Substitutions in a minibinder against a ubiquitin-conjugating enzyme

The target is the UBC core domain of the ubiquitin-conjugating enzyme E2-24 kDa from Drosophila melanogaster.

Target sequence: TSAKRIQKELAEITLDPPPNCSAGPKGDNLYEWVSTILGPPGSVYEGGVFFLDIHFSPEYPFKPPKVTFRTRIYHCNINSQGVICLDILKDNWSPALTISKVLLSICSLLTDCNPADPLVGSIATQYLQNREEHDRIARLWTKRYAT

Starting binder: SLRGAVLYELYLMARVTLGGLERHRNLGEPFSFARARRNLLFIAAFLHAFGNPEERKESRRLRRAAEEERPSEEMAREFIAIIERMMAD

Computed backbone of the complex, before any changes:
Amino acid sequence: TSAKRIQKELAEITLDPPPNCSAGPKGDNLYEWVSTILGPPGSVYEGGVFFLDIHFSPEYPFKPPKVTFRTRIYHCNINSQGVICLDILKDNWSPALTISKVLLSICSLLTDCNPADPLVGSIATQYLQNREEHDRIARLWTKRYAT
Amino acid sequence: SLRGAVLYELYLMARVTLGGLERHRNLGEPFSFARARRNLLFIAAFLHAFGNPEERKESRRLRRAAEEERPSEEMAREFIAIIERMMAD
């Protein structure tokens, strides 16, 4: 069942979490989790603590979890509502994937953004045309919103 | 709270580490000291991120211990103790 799968993933992520990522139920509802991602070392997000909301549907793992940033972040693939543009959360989801793998992919996205397929075009343009200013703003937002 | 939920997950991770060390000692069960080290260092990083100045100082000491020494039951208990104090706040 979905509950058994989610309980198994909770045990596994507790035993062997992905680097810089913590995740688990917010409270009594097994289907509602909080995740914390520490900004990857060397990235413009370093030093930041980013909270994410995770919602599993009763059809999990046959449907992807809904994963959104709660903490504001300056990133061309994450919009102001915390929506994450990541293919494994949509069309490339597979029941073989786990929340641990999703969190790893999100950490990878923070380390190396995808400006060719942006969710926030203005940030992507800045990333490509004025990387220094992009990085300055991303670090400023990290300090302002994630510390 | 979000802080409380994160601290509880760190607590469970530390308890799992301690339990594994105890079973290894008592029952000879296979145990990965490398994984235990990674998990203790993971906990230290999060405690530092959430800690006040005093908690950050303690977390840095524990990080160094986990880097320099083989994970032990005593070390795992130290992590549990700081997490419990932080959860009580």

Every structure and every effect on binding below is a computed prediction, presumably a reasonable guess but never a measurement.

Problem 1. The starting binder, our initial reference, has no reliable predicted placement on the target. What happens with Ala5→Asp + Glu9→Asn + Arg35→Lys, the first two in helix 1 and the third in helix 2?

Solution. Together they are predicted to boost binding greatly, and this variant becomes the reference, the best design so far on which trials build. Asp5 rests against target Lys26 and hydrogen-bonds to the backbone of target Gly27, Asn9 grazes the target's strands, and Lys35 forms a salt bridge with target Asp16. No single substitution can take the credit.

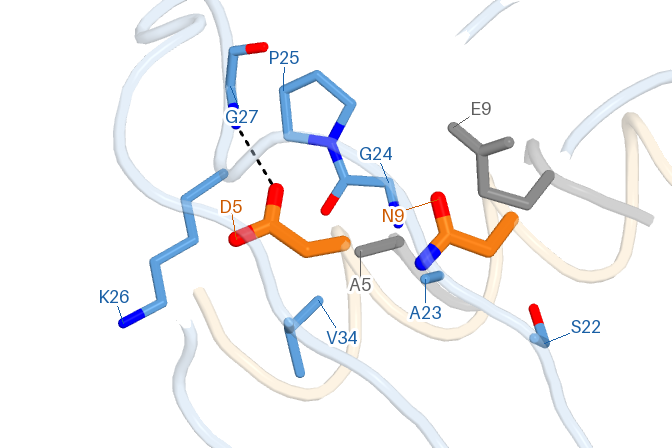
Glu9→Asn + Ala5→Asp beside target Ser22 to Gly27 and Val34, with old side chains gray, new ones orange and target residues blue. Each close-up shows one of several predicted models, with close polar atoms joined by dashes; some don't hold up in repeat predictions, and the text doesn't count them.

Problem 2. Binder Ala49, in helix 2, only just reaches target Val49 and Thr147. What does Ala49→Tyr do?

Solution. It is predicted to diminish binding sharply. The binder can no longer be placed with confidence, perhaps because the ring finds no room among its present neighbors.

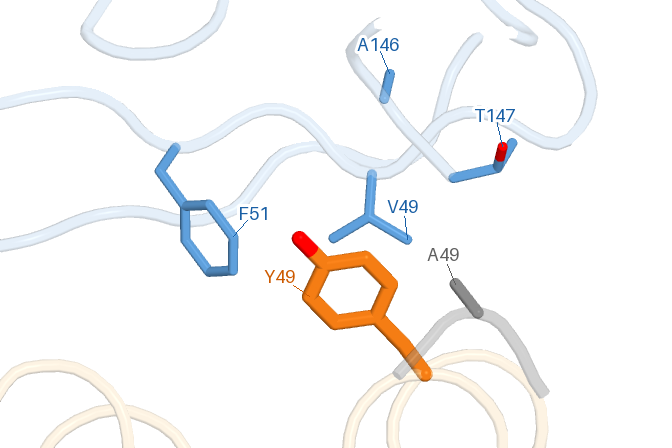
Ala49→Tyr near target Val49, Phe51, Ala146 and Thr147.

Problem 3. Binder Asn9 brushes target Ser22, Ala23, Gly24 and Val34. How does Asn9→Ser fare?

Solution. The substitution is predicted to diminish binding greatly. Serine grazes only target Ser22 and Ala23. Elsewhere, binder Arg38 loses its hydrogen bond to the backbone of target Pro17, and binder Phe50 leaves target Thr147, suggesting a shift across the interface.

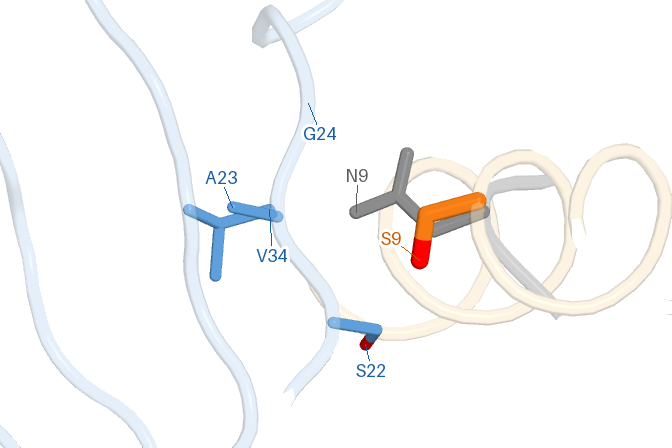
Asn9→Ser opposite target Ser22, Ala23, Gly24 and Val34.

Problem 4. At the same light contact with the target's strands, what about Asn9→Met?

Solution. Methionine is predicted to diminish binding severely, leaving no dependable arrangement of the complex. Its longer, nonpolar side chain may not fit where the helix passes over the strands.

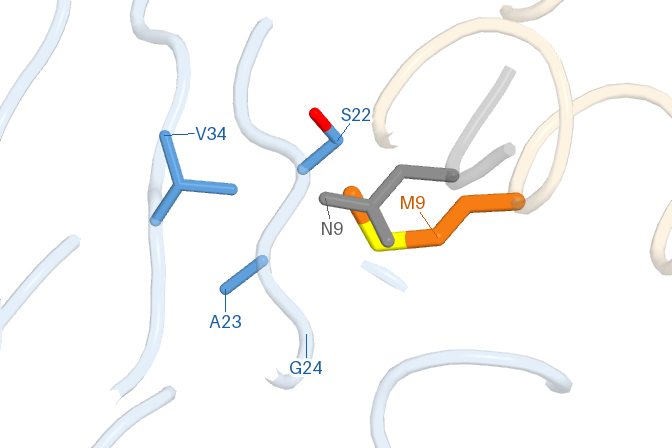
Asn9→Met with target Ser22, Ala23, Gly24 and Val34.

Problem 5. Binder Arg38, in helix 2, engages a target loop through a salt bridge to Asp16, a hydrogen bond to the Pro17 backbone and contact with Pro19. What follows from Arg38→Phe?

Solution. This is predicted to diminish binding greatly, and the binder's placement becomes uncertain. Phenylalanine offers neither a charge nor a side-chain hydrogen-bond donor, which probably costs the hold on the loop.

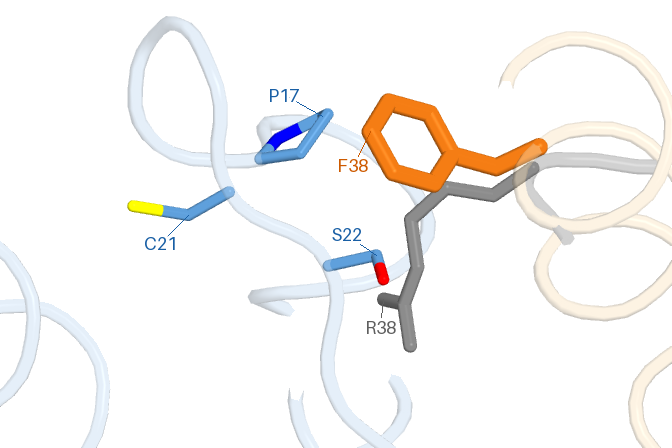
Arg38→Phe near target Pro17, Cys21 and Ser22, with the old binder laid onto the new pose.

Problem 6. Binder Lys35 pairs its charge with target Asp16. What is the effect of Lys35→Asn?

Solution. It is predicted to diminish binding by a wide margin. Asn35 hydrogen-bonds to target Asp16, and binder Asn9 and Asn39 settle against target Gly24 and Pro17, respectively. However, binder Leu12 loses target Thr14, and binder Phe50 loses target Thr147. A neutral hydrogen bond seems a poor replacement for the salt bridge.

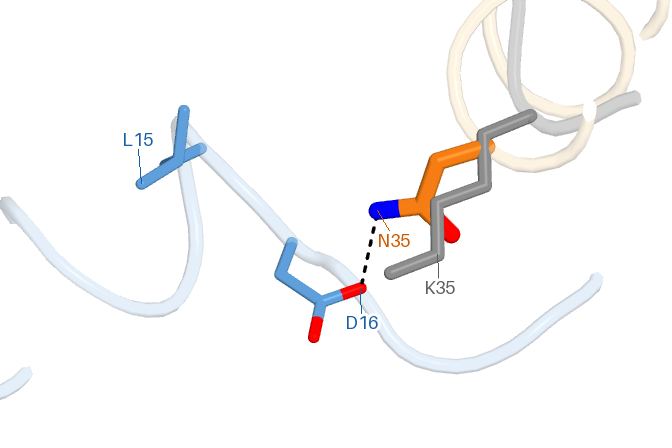
Lys35→Asn beside target Leu15 and Asp16.

Problem 7. Binder Phe46, in helix 2, lies against target Phe51. How does Phe46→Leu compare?

Solution. Leucine is predicted to boost binding and joins the reference. It contacts target Thr36, Leu38, Val49 and Phe51, although binder Phe50 gives up target Val49 and Thr147. The branched side chain probably fits this largely hydrophobic patch better than a flat ring.

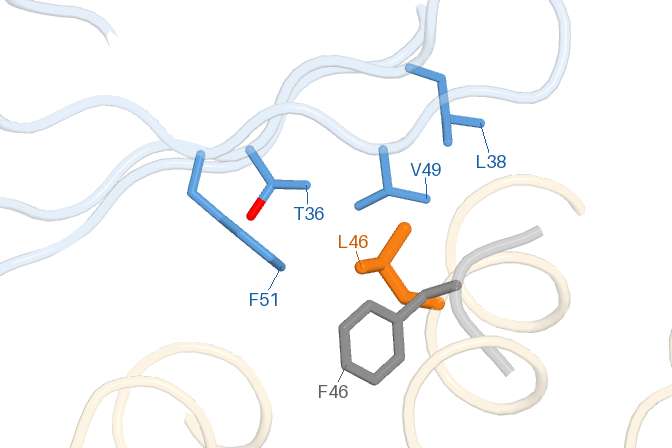
Phe46→Leu among target Thr36, Leu38, Val49 and Phe51.

Problem 8. Binder Phe33, in helix 2, has no lasting contact with the target. What does Phe33→Tyr do?

Solution. Predicted binding is essentially unchanged, and the reference keeps phenylalanine. Tyrosine does not engage the target either, so its hydroxyl presumably has little to offer.

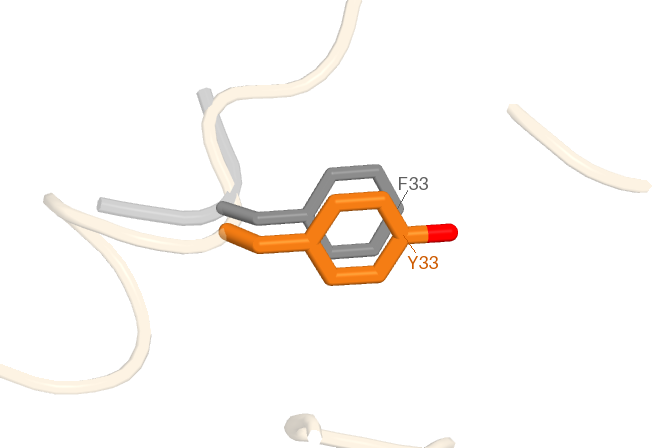
Phe33→Tyr, with no target residue close enough to draw.

Problem 9. In helix 1, binder Leu2 contacts target Val34, Phe51 and Arg70, and binder Val16 contacts target Thr14 and Leu15. In helix 2, binder Asn39 skims target Pro17. What comes of Leu2→Arg + Val16→Ser + Asn39→Thr?

Solution. The set is predicted to diminish binding. Arg2 keeps only target Phe51, Ser16 keeps only target Thr14, and Thr39 still skims target Pro17. Binder Arg38, Phe42 and Leu46 lose target Pro19, Thr36 and Phe51, respectively. Reduced hydrophobic packing is a plausible cause, though the substitutions cannot be judged separately.

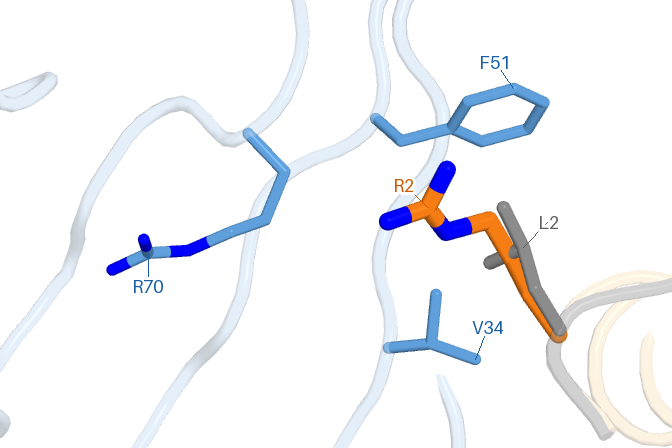
Leu2→Arg near target Val34, Phe51 and Arg70.

Problem 10. With Leu46 now in the reference, binder Asn9 still brushes target Ser22, Ala23, Gly24 and Val34. What does Asn9→Ser do here?

Solution. This time predicted binding holds about level, and Asn9 stays. Serine lightly touches target Ser22, Ala23 and Gly24, without the distant losses of trial 3. The backgrounds differ only at binder position 46, so leucine may make the interface more tolerant.

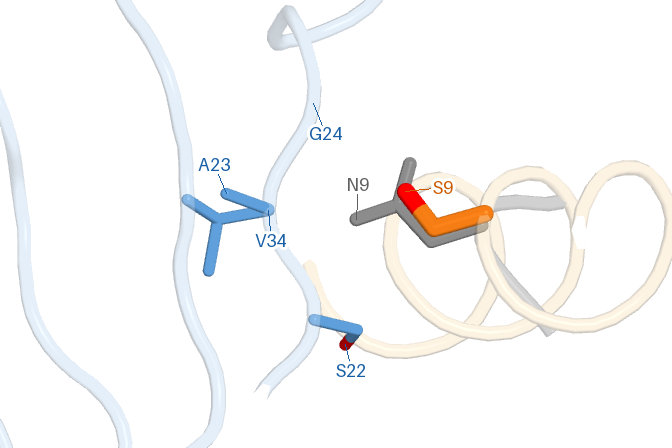
Asn9→Ser alongside target Ser22, Ala23, Gly24 and Val34.

Problem 11. Binder Leu10 in helix 1 and Arg85 in helix 4 make no persistent target contact, while Ala45 in helix 2 meets target Leu38. What about Leu10→Pro + Ala45→Thr + Arg85→Ile?

Solution. The combination is predicted to diminish binding strongly. Pro10 grazes target Ser22, and Thr45 retains target Leu38. Binder Asn9 presses against target Ala23 and Gly24, hydrogen-bonding to the former's backbone, but binder Leu2 loses target Phe51 and Arg70, and binder Asp5 loses target Lys26. Proline may distort helix 1, though this trial does not isolate it.

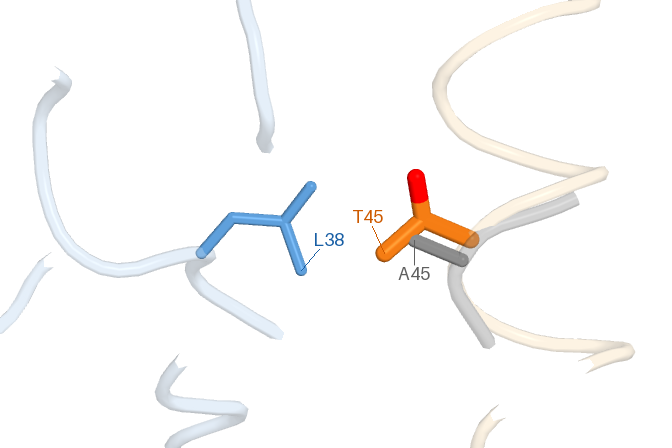
Ala45→Thr beside target Leu38.

Problem 12. Consider again the salt bridge from binder Lys35 to target Asp16. How does Lys35→Tyr fare?

Solution. Tyrosine is predicted to diminish binding. It hydrogen-bonds to the backbone of target Leu15 instead, while binder Met13 loses target Ser22 and binder Val16 loses target Thr14. As with asparagine, the missing positive charge is a likely reason.

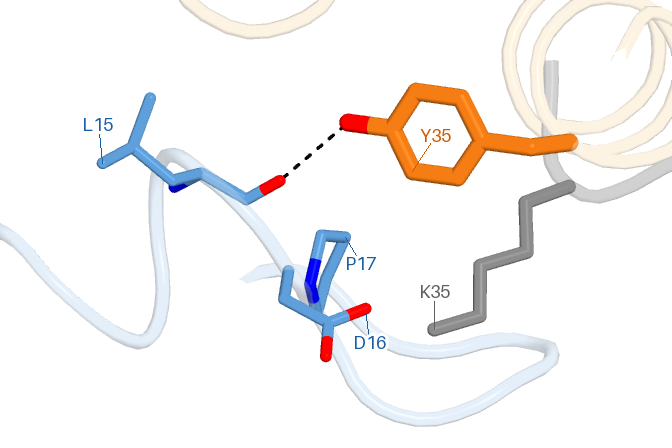
Lys35→Tyr near target Leu15, Asp16 and Pro17.

Problem 13. Along helix 2, binder Arg38 contacts the target's Pro17 backbone and Pro19, binder Phe42 covers target Asn20, Cys21, Ser22, Thr36 and Leu38, and binder Phe50 meets target Phe51. What results from Arg38→Phe + Phe42→Thr + Phe50→Trp?

Solution. The trio is predicted to diminish binding drastically, with no trustworthy placement. Arg38→Phe did as much alone on an earlier reference, so the contributions of the other two are unknown.

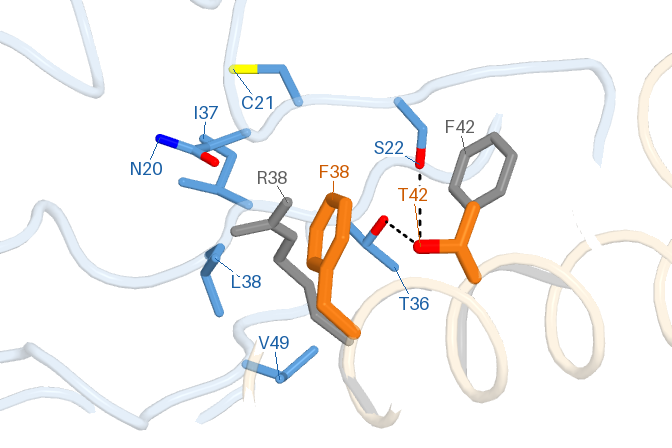
Arg38→Phe + Phe42→Thr near target Asn20, Cys21, Ser22, Thr36 and Leu38, with the old binder laid onto the new pose.

Problem 14. Binder Asn9 skims the target's strands, binder Asn39 grazes target Pro17, and binder Phe42 covers the broad patch just described. What happens with Asn9→Leu + Asn39→Met + Phe42→Ala?

Solution. These are predicted to diminish binding greatly, and no convincing complex emerges. Removing the ring could leave a cavity, and leucine could be as awkward at position 9 as methionine appears to be, but the blame cannot be divided.

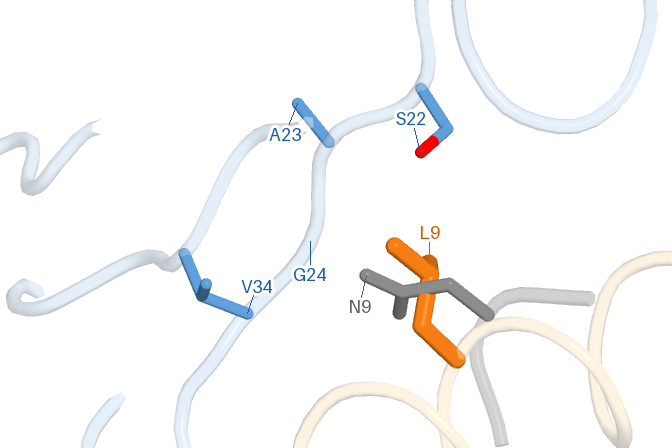
Asn9→Leu opposite target Ser22, Ala23, Gly24 and Val34.

Problem 15. Binder Asp5 touches target Lys26 and hydrogen-bonds to the backbone of target Gly27. What does Asp5→Thr do?

Solution. It leaves predicted binding about the same, and the reference retains aspartate. Thr5 leans on target Val34, which binder Val6 loses, and binder Leu46 parts from target Phe51. The new contact may offset the losses, and the aspartate's hydrogen bond appears dispensable.

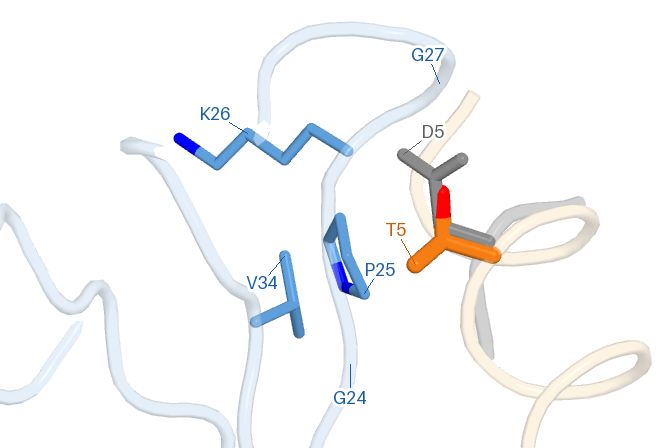
Asp5→Thr with target Gly24 to Gly27 and Val34.

Problem 16. Binder Arg85 has no stable partner on the target. What is the effect of Arg85→Ile alone?

Solution. It is predicted to diminish binding. Ile85 has no partner either, while binder Asn9 gains contact with target Ala23 and a hydrogen bond to the backbone of target Val34. The contacts do not explain this result.

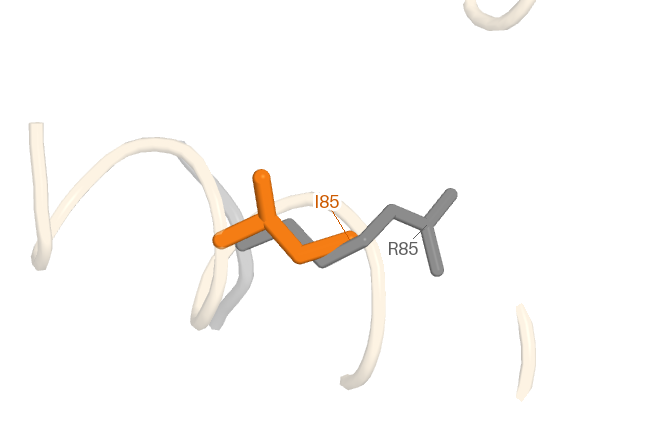
Arg85→Ile, with no target residue within drawing range.

Problem 17. Binder Asn39 makes only glancing contact with target Pro17. How does Asn39→Met fare by itself?

Solution. Methionine is predicted to diminish binding. It settles onto target Pro17, and binder Lys35 adds packing against target Asp16, but binder Met13 loses target Pro17 and Ser22, and binder Val16 loses target Thr14. The new side chain may crowd helix 1 out of its contacts.

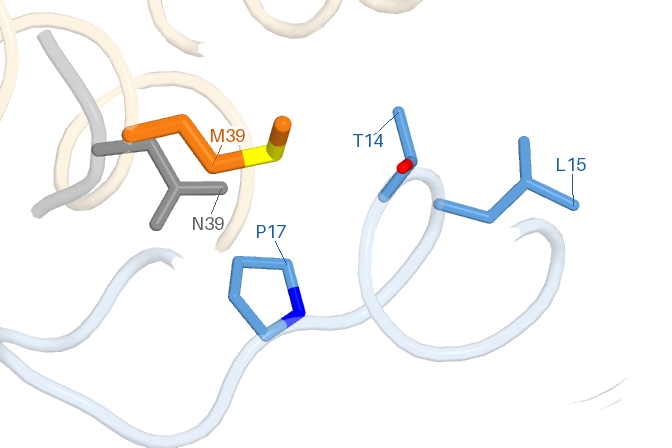
Asn39→Met near target Thr14, Leu15 and Pro17.

Problem 18. In the current reference, binder Ala49 just grazes target Val49. What does Ala49→Tyr do in this setting?

Solution. Here it is predicted to boost binding, and it enters the reference. The ring lies against target Val49, Phe51 and Thr147, though binder Leu46 releases target Leu38. Only Phe46→Leu separates this from trial 2, so the smaller residue, about a helical turn away, probably makes room for tyrosine.

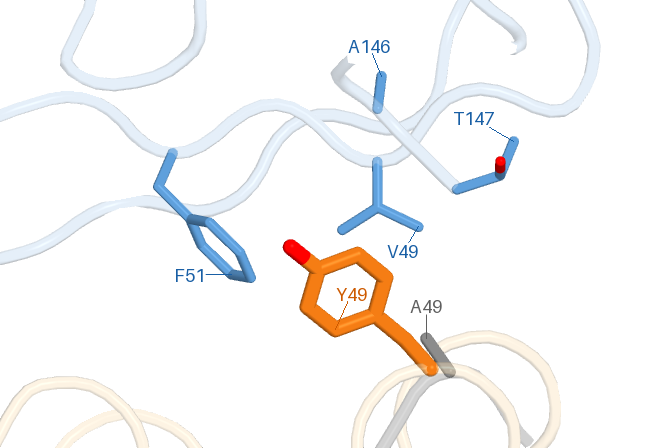
Ala49→Tyr beside target Val49, Phe51, Ala146 and Thr147.

Problem 19. Binder Tyr49 contacts target Val49, Phe51 and Thr147. What follows from Tyr49→His?

Solution. Predicted binding hardly moves, and tyrosine stays. Histidine reaches the same target residues, suggesting that a flat ring matters more than the hydroxyl.

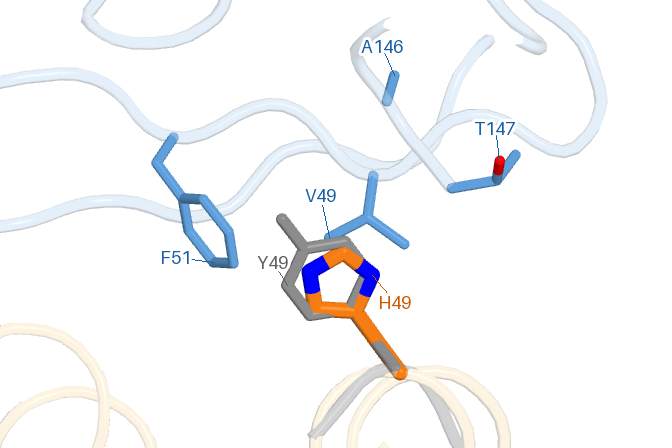
Tyr49→His beside target Val49, Phe51, Ala146 and Thr147.

The best design of the series carries Ala5→Asp + Glu9→Asn + Arg35→Lys + Phe46→Leu + Ala49→Tyr. This set is predicted to boost binding greatly over the start, and its interface is modelled with confidence.

Final binder: SLRGDVLYNLYLMARVTLGGLERHRNLGEPFSFAKARRNLLFIAALLHYFGNPEERKESRRLRRAAEEERPSEEMAREFIAIIERMMAD

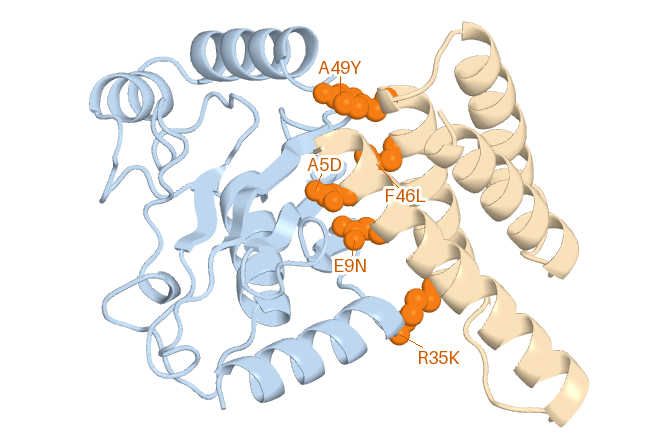
The whole final complex, with the target pale blue, the binder pale orange and side chains that differ from the start as orange spheres.

What, then, does this target want? The predictions favor a mostly hydrophobic face on binder helix 2, laid across the strands bearing target Thr36, Leu38, Val49 and Phe51. Binder Phe42 has the broadest reach, though it is never changed alone, and binder Ala45 and Phe50 add to the packing. Leucine is favored at binder position 46, and with it a tyrosine or histidine ring at 49. On helix 1, nonpolar Leu2 and Val6 meet the area around target Phe51, while binder Leu12, Met13 and Val16 cover target Thr14, Leu15, Pro17 and Ser22.

Beside the target's Asp16 to Pro19 loop, the predictions favor positive, hydrogen-bonding side chains, namely binder Lys35 and Arg38. Small polar residues suit binder positions 5, 9 and 39: aspartate or threonine at 5, and asparagine as the safest choice at the other two.

The predictions argue against removing those positive charges, placing long nonpolar side chains at 9 or 39, pairing binder Tyr49 with Phe46, and putting isoleucine at 85. Less certainly, they disfavor proline within helix 1 and polar replacements for its hydrophobic contacts. Because a substitution can fare differently once another position changes, each preference is best rechecked in the design at hand.